# Side-chain replacements in a minibinder against a bacterial B box-type protein

The target, a B box-type domain-containing protein from Bacteria candidate phyla, posed a problem of mixed chemistry. Its site placed exposed hydrophobic side chains and open backbone among charges of both signs, and a 64-residue helical binder had to accommodate them all. All structures and outcomes reported here are model predictions, plausible but not checked by experiment.

Target sequence: MKTQTNSMKYEGQCRFCKEDFTKRQIANHLDVCQKRERKENIRNLRLRIADPYMKNFWLIAEANKQAVFRDLDNLIRDVWVECCGHLSLFGGYGSETGKARIIWDTMNPGDNLNYIYDFGSSTELIVEVLGYSTHQLSGKKKIEIVARNYLPISNCAKCSKQATRICAACGEDAFTLACDECALKYHNEENKKEEHYLLPLANSPRAGVCGYEPTGSLDKLF

Starting binder: MSDPMFPVALGIVRRGLASPPDSPDAADVRDLIRELRRDAARGNPEIARYLELLEEEADRQLAQ

Here is the predicted structure of the unmutated complex.
């Protein structure tokens, strides 16, 4: 898994050709990717799911005309947010979008919709319709991820190697990101187990939150 | 505990109970109950409590 080299460009990968694209470039590439099958009568929605604050985190999904918001919620939970079971919501209080609703009937290109998972320690995302796609979805899927960001720059605070762990308990000290070696040395459970809460570093805006651990399902696609 | 999500869940239930059984609003209630049962099975006690409160509200709305 590659790491972003310039956070201002938010680099990522097309699932099909495996080549590098920026967040701005990826939708145009997906329109013309030579590794993708087109079908004359197919029209799917292309969605971006992104963190509005940590802008390095973005996914592109494509959804057919049968996909409902429950399918999108399941996808987001599977790849980015599910930790221990929490409610999620599309839209705002008093104006929520029901998860049994068909996405195609509800959103048009240019529309966006808020998403929140876990109201105590929330992960907030924006779902935006970027346009349409004429490409065939894999197998019998109603919705699938077609592109994602590379791991944001995440160096160990102590030694500058690639971090592999995040400590949810280390407070204001910048030593929250650690490589394996520094995690063993400085976040060791022998001292005080309750004062260190090491989690795997995940390519997800939920890393370090509520015991989140990655499923690896997204990595298998890329 | 005052959870900002519970009023949203309650609104979904009230709208669906006031709607025809084959409507999108009624389908949203069925989806919400399935979500809550799945989340409660993961061991979240707040979700189990929400299920109880929502079932009580549904009973109140259906009764005279």
């Amino acid at each position: 898994m590659k790491t972003q080299t310039n956070s201002m460009k938010y680099e990522g990968q097309c699932r099909f050709c495996k080549e590098d694209f920026t967040k701005r470039q990826i939708a145009n590439h997906l329109d013309v990717c030579q590794k993708r099958e087109r079908k004359e009568n197919i029209r799917n929605l292309r969605l971006r799911i992104a963190d509005p604050y940590m802008k390095n985190f973005w996914l592109i999904a494509e959804a057919n005309k049968q996909a409902v918001f429950r399918d999108l919620d399941n996808l987001i939970r599977d790849v980015w947010v599910e930790c221990c079971g929490h409610l999620s919501l599309f839209g705002g209080y008093g104006s929520e979008t029901g998860k049994a609703r068909i996405i195609w009937d509800t959103m048009n290109p240019g529309d966006n919709l808020n998403y929140i998972y876990d109201f105590g320690s929330s992960t907030e995302l924006i779902v935006e319709v970027l346009g349409y796609s004429t490409h065939q979805l894999s197998g019998k899927k109603k919705i699938e991820i077609v592109a994602r960001n590379y791991l944001p720059i995440s160096n160990c605070a102590k030694c500058s190697k690639q971090a592999t762990r995040i400590c949810a308990a280390c407070g204001e000290d910048a030593f929250t990101l650690a490589c394996d070696e520094c995690a063993l040395k400085y976040h060791n459970e022998e001292n005080k187990k309750e004062e260190h809460y090491l989690l795997p570093l995940a390519n997800s805006p939920r890393a370090g939150v509520c015991g989140y651990e990655p499923t690896g399902s997204l990595d298998k696609l890329f | 505990m005052s959870d900002p999500m519970f009023p949203v869940a309650l609104g979904i239930v009230r709208r669906g109970l006031a709607s025809p059984p084959d409507s999108p609003d009624a389908a949203d209630v069925r989806d919400l109950i399935r979500e809550l049962r799945r989340d409660a099975a993961r061991g979240n006690p707040e979700i189990a409590r929400y299920l109880e409160l929502l079932e009580e509200e549904a009973d109140r709305q259906l009764a005279q």

Each candidate was made from, and compared with, the best design so far. Replacements always refer to the binder.

## 1. M5E

Met5, in the binder's first helix, lay against target Leu87 and Phe119. Replacing it with glutamate was predicted to impair binding, and the starting design was retained. The model could not place this candidate reliably, so no contacts were available to explain the result.

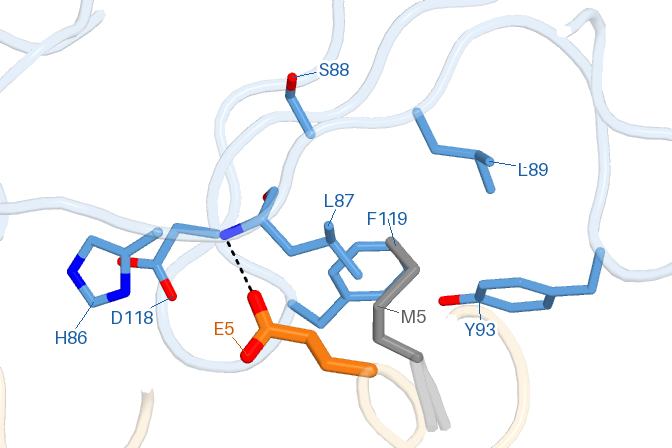
M5E near target Leu87, Asp118 and Phe119, with the old side chain gray, the new one orange and target residues blue. Each close-up shows one of several predicted models, with close polar atoms joined by dashes; the text counts only contacts that most of the models share.

## 2. P4A+P24S+A27G

Binder Pro4 rested on target Tyr93 and Phe119. In the second helix, Pro24 met target Arg101 and Ala27 grazed target Ala100. Computed binding went down sharply, and the candidate was dropped. Its position on the target was uncertain. Losing two rigid prolines and adding a glycine may have loosened the helices, but no single replacement could be blamed.

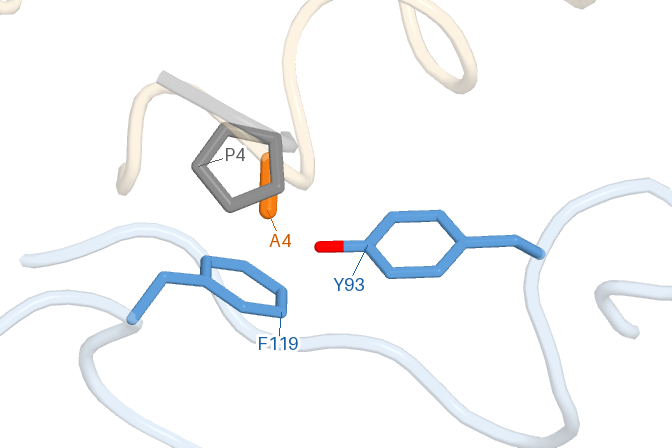
P4A near target Tyr93 and Phe119, superimposed on the earlier design's pose.

## 3. P24L

Here only Pro24, which lay against target Arg101, was replaced. The candidate was much less likely to bind, by the model, and was discarded. No dependable complex emerged. Proline may shape the start of the second helix in a way that leucine cannot.

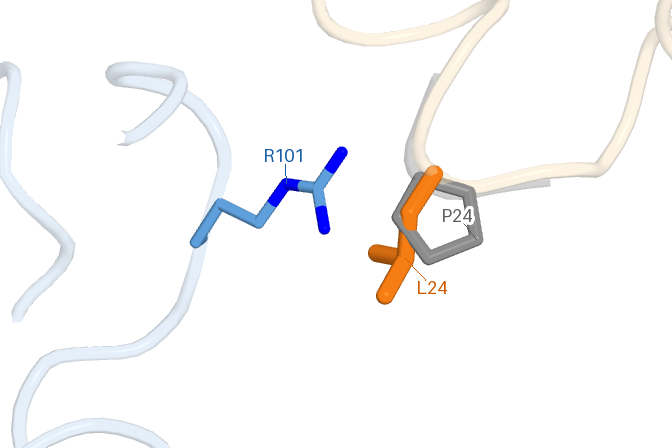
P24L beside target Arg101.

## 4. L32E

Leu32, in the binder's second helix, made only glancing contact with target Leu87. Glutamate there was computed to be highly unfavorable and was not kept. The binding mode was unresolved. So small a contact hardly explained the loss; the leucine may instead support the binder's core, where a charge would be costly.

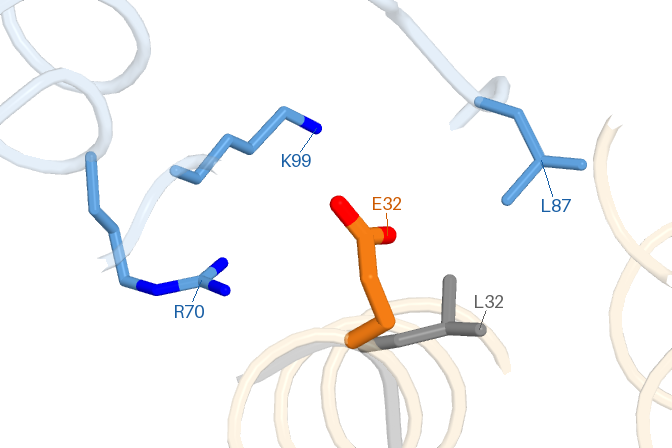
L32E with target Arg70, Leu87 and Lys99.

## 5. M5E+D31E+R34A

Binder Met5 touched target Leu87 and Phe119, Asp31 formed a salt bridge with target Arg70, and Arg34 had no consistent partner. Together the replacements were predicted to improve binding, and this became the best design so far.

Glu5 kept both of methionine's contacts and hydrogen-bonded to the Leu87 backbone, although it sat near the like charge of target Asp118. Glu31 kept the Arg70 bridge and also reached target Lys99, while Ala34 made no lasting contact. Binder Asp28, Glu35 and Arg38 each lost an interaction. Since M5E alone had been unfavorable, the gain probably depended on the other replacements. Longer reach at position 31 and less positive charge facing a basic patch were both plausible causes.

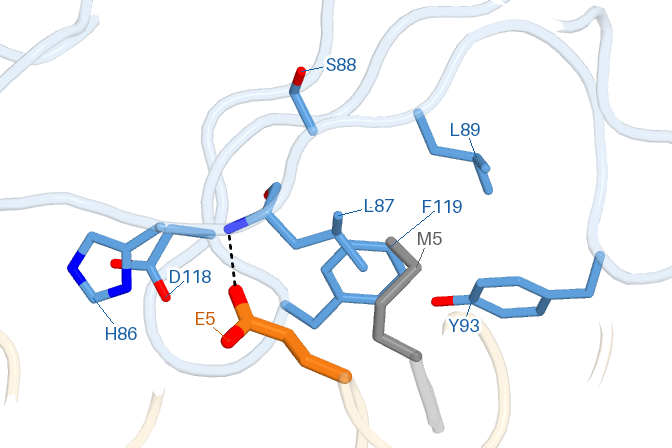
M5E among target His86, Leu87, Asp118 and Phe119.

## 6. D39G

Asp39, in the binder's second helix, bridged to target Arg77 and lay against Gly85 and His86, but was also close to the negative Glu82. With glycine there, computed binding went up, and D39G was carried forward.

Gly39 only brushed target Cys84 and Gly85. Binder Asp28 gained hydrogen bonds to the backbone of target Lys99 and Ala100, and Glu35 regained contact with target Leu87, while binder Glu5 and Asn44 lost backbone hydrogen bonds. Relief of repulsion or crowding at the target loop apparently outweighed the lost salt bridge.

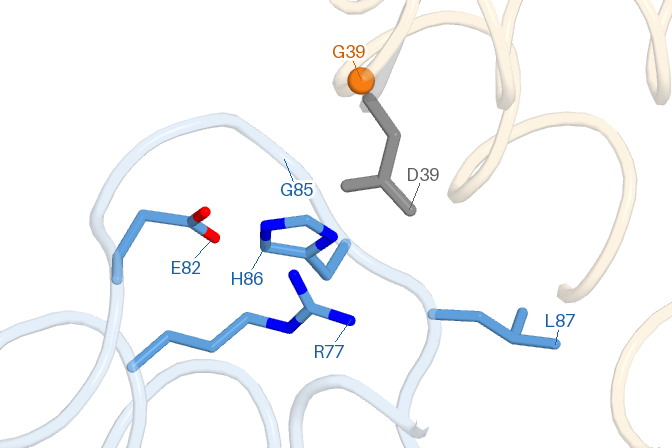
D39G facing target Arg77, Glu82, Gly85 and His86.

## 7. P24L

Binder Pro24 still rested on target Arg101 when leucine was tried in the updated design. The result was a far poorer predicted binder and was set aside. Again the model found no trustworthy arrangement, consistent with a need for proline's backbone constraint in both backgrounds.

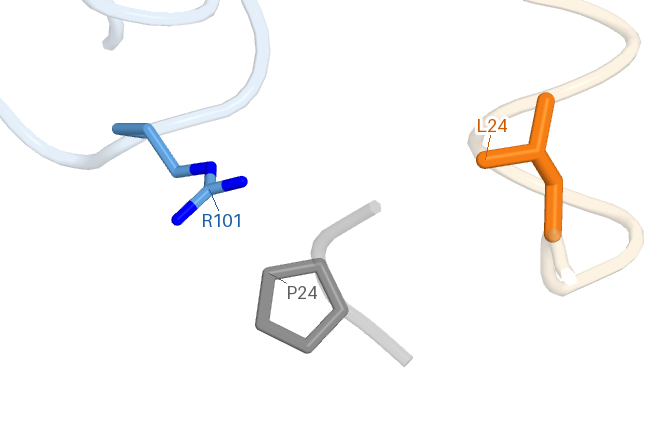
P24L near target Arg101, overlaid on the earlier design's pose.

## 8. V8L+E35Q+I47P

Binder Val8 lightly touched target Leu89 and Glu96, and Ile47, in the third helix, contacted target His86. Glu35 bridged to target Arg77 and Lys99, hydrogen-bonded to the Ser88 backbone and lay against Leu87, with Asp73 nearby. The combination was predicted to impair binding severely and was rejected. It could not be positioned with confidence. Neutralizing Glu35 or putting proline into a helix could each have been responsible.

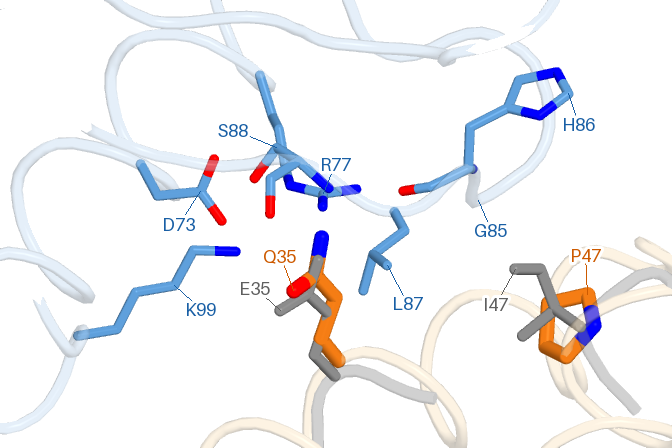
E35Q and I47P with target Arg77, His86, Ser88 and Lys99, overlaid on the earlier design's pose.

## 9. R15V

Arg15, in the binder's first helix, formed a salt bridge with target Glu96. Valine made the binder less likely to bind, by the model, so arginine stayed. Val15 had no steady partner, and binder Glu35 lost some contact with target Arg77, although Val8 settled against target Leu89. The short, neutral side chain presumably could not compensate for the missing charge pair.

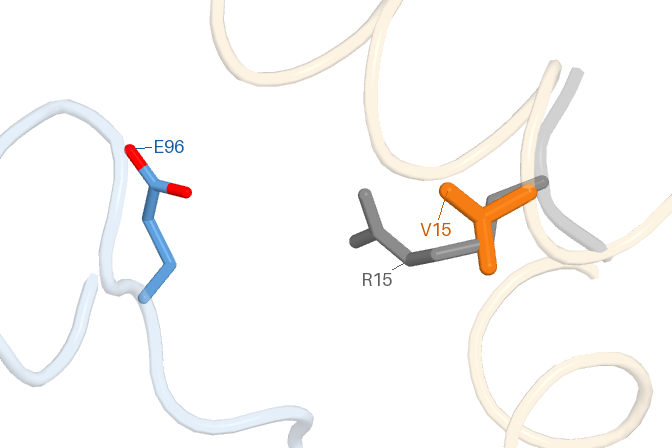
R15V opposite target Glu96.

## 10. D28E

Binder Asp28 lay on target Gly98, hydrogen-bonded to the backbone of Lys99 and Ala100, and bridged to Arg101. Lengthening it was computed to be strongly unfavorable, and aspartate was retained.

Glu28 preserved the Gly98 and backbone interactions but lost Arg101, as did binder Pro24 and Asp25. New hydrogen bonds from Glu5 to target His86 and Leu87 did not compensate. One extra methylene seemed enough to disrupt the whole cluster around that arginine.

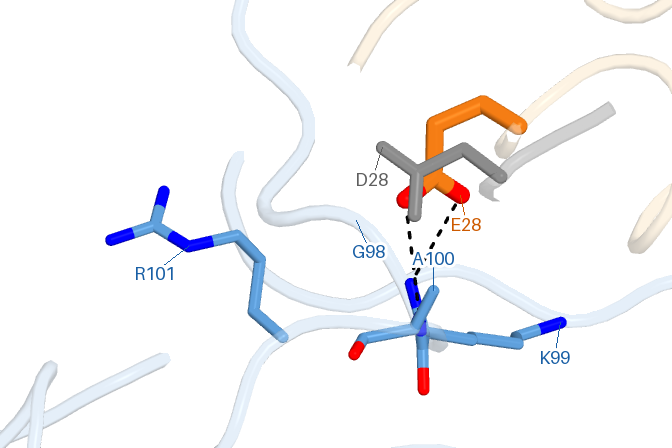
D28E beside target Gly98, Lys99, Ala100 and Arg101.

## 11. P4I+D25E

Binder Pro4 contacted target Tyr93 and Phe119, and Asp25 paired with target Arg101. Computed binding went down, and neither replacement was kept. Ile4 touched Tyr93 but not Phe119, while Glu25 maintained the salt bridge. Binder Asp28 lost its hydrogen bond to target Lys99, and Glu5 regained one to target Leu87. Reduced aromatic contact may have contributed, but the two effects were not separated.

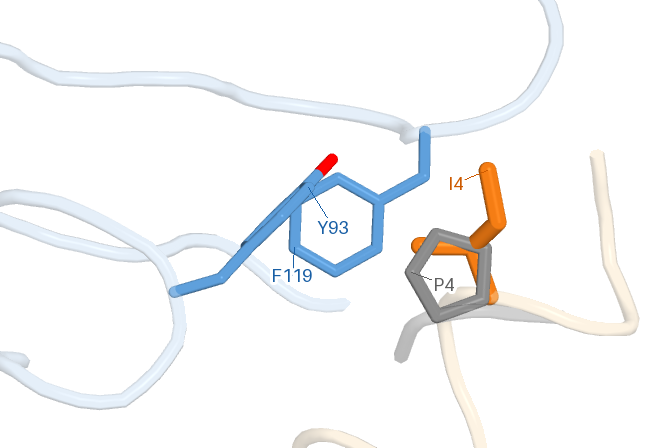
P4I with target Tyr93 and Phe119.

## 12. I12W+A27V

Ile12, in the binder's first helix, lay against target Glu96, and Ala27 just reached target Ala100. This candidate was a poorer predicted binder and went no further.

Trp12 spread over target Leu87, Leu89, Glu96 and Phe119 and hydrogen-bonded to Glu96, while Val27 pressed against Ala100. However, the binder shifted, and both Asp25 and Asp28 lost their bridges to target Arg101. The added bulk probably gained local contact at the expense of the wider fit.

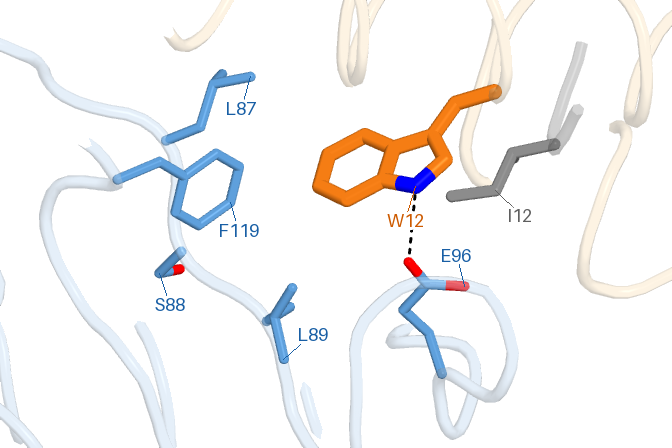
I12W among target Leu87, Leu89, Glu96 and Phe119.

## 13. L32I+R42Y

Binder Leu32 skimmed target Leu87, and Arg42, late in the second helix, touched target Glu82 and Cys84. The pair was predicted to impair binding and was not adopted. Ile32 remained marginal to the interface, and Tyr42 added target Gly85 to arginine's contacts. Elsewhere, binder Glu31, Glu35 and Ile47 lost close packing against target Lys99, Arg77 and His86, respectively. Altered core packing or the loss of positive charge near Glu82 might explain the decline.

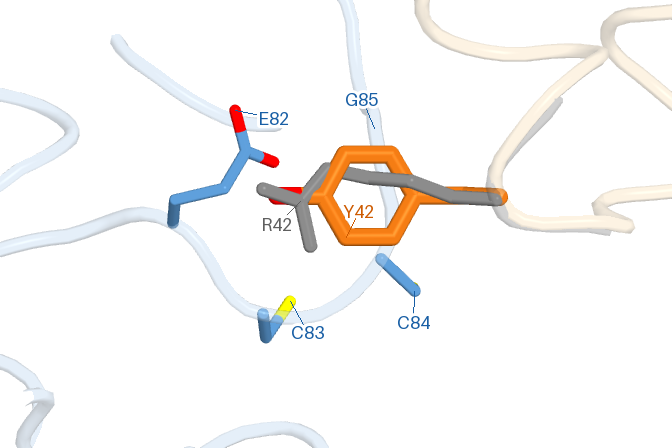
R42Y along target Glu82, Cys83, Cys84 and Gly85.

## 14. V8L+E35I

Binder Val8 sat at the edge of target Leu89 and Glu96, while Glu35 linked target Arg77, Lys99 and the Ser88 backbone. The candidate was far less likely to bind, by the model, and was abandoned. No reliable pose was obtained. Isoleucine could form none of glutamate's polar bonds, a likely cause, although V8L accompanied both replacements of Glu35 and could not be excluded.

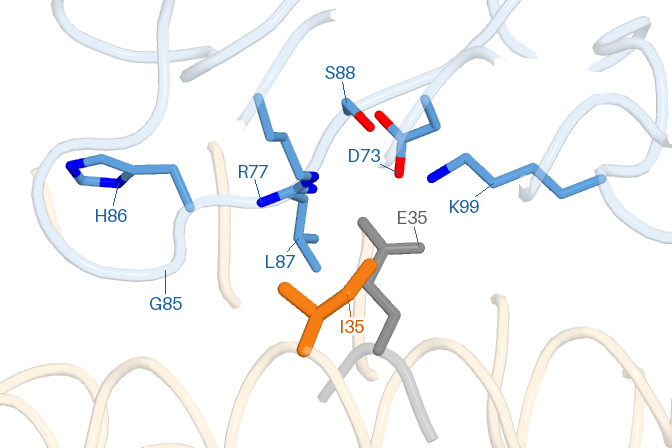
E35I with target Arg77, Leu87, Ser88 and Lys99.

## 15. P7Q+V8F

In the binder's first helix, Pro7 had no stable target contact, and Val8 only grazed target Leu89 and Glu96. The replacements were computed to be favorable, and both were kept.

Gln7 also stayed clear of the target, but Phe8 lay against Leu89, Glu96 and Phe119. Binder Glu5 recovered its hydrogen bond to the target Leu87 backbone, and Ile47 gained contact with that leucine. The ring probably filled an underused hydrophobic surface, though removing proline may also have steadied the helix.

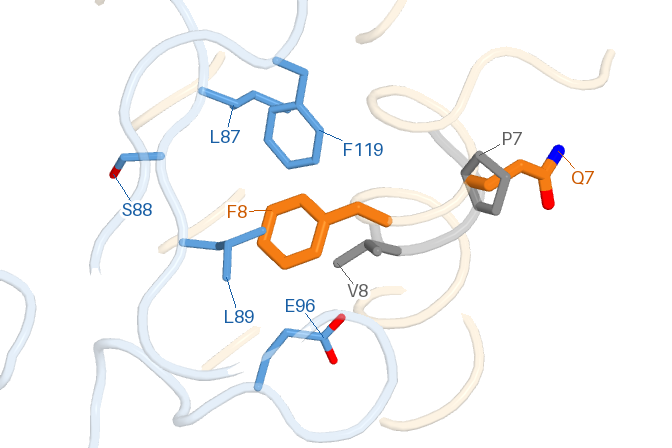
V8F and P7Q near target Leu87, Leu89, Glu96 and Phe119.

## The resulting design

Candidate 15 was the best overall, carrying M5E+P7Q+V8F+D31E+R34A+D39G. It was a far better predicted binder than the starting design, and its interface was modelled with confidence.

Final binder: MSDPEFQFALGIVRRGLASPPDSPDAADVRELIAELRRGAARGNPEIARYLELLEEEADRQLAQ

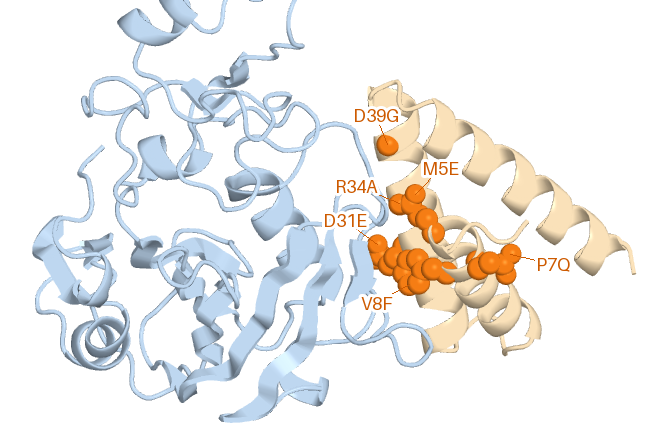
The final complex, with the target pale blue, the binder pale orange and side chains that differ from the start as orange spheres.

## What the predictions favored

The predictions favored an acidic face on the binder's second helix: Asp25 and the short Asp28 at target Arg101, Glu31 at Arg70, and Glu35 between Arg77 and Lys99. Glycine at binder position 39 suited the loop around target Glu82 better than aspartate. On the first helix, Arg15 supplied the positive partner for target Glu96, and Phe8 covered target Leu89 and Phe119. Binder Leu36 and Ile47 lay against target Leu87, as did Glu5, which was favored only in combination.

The model argued against replacing Pro24, lengthening Asp28, charging position 32 or putting valine at 15. Less certainly, because these came in combinations, it disfavored neutralizing Glu35, replacing Pro4 and adding bulk at positions 12 and 27. Extra contact was not favored when it came at the cost of the salt bridges to target Arg101.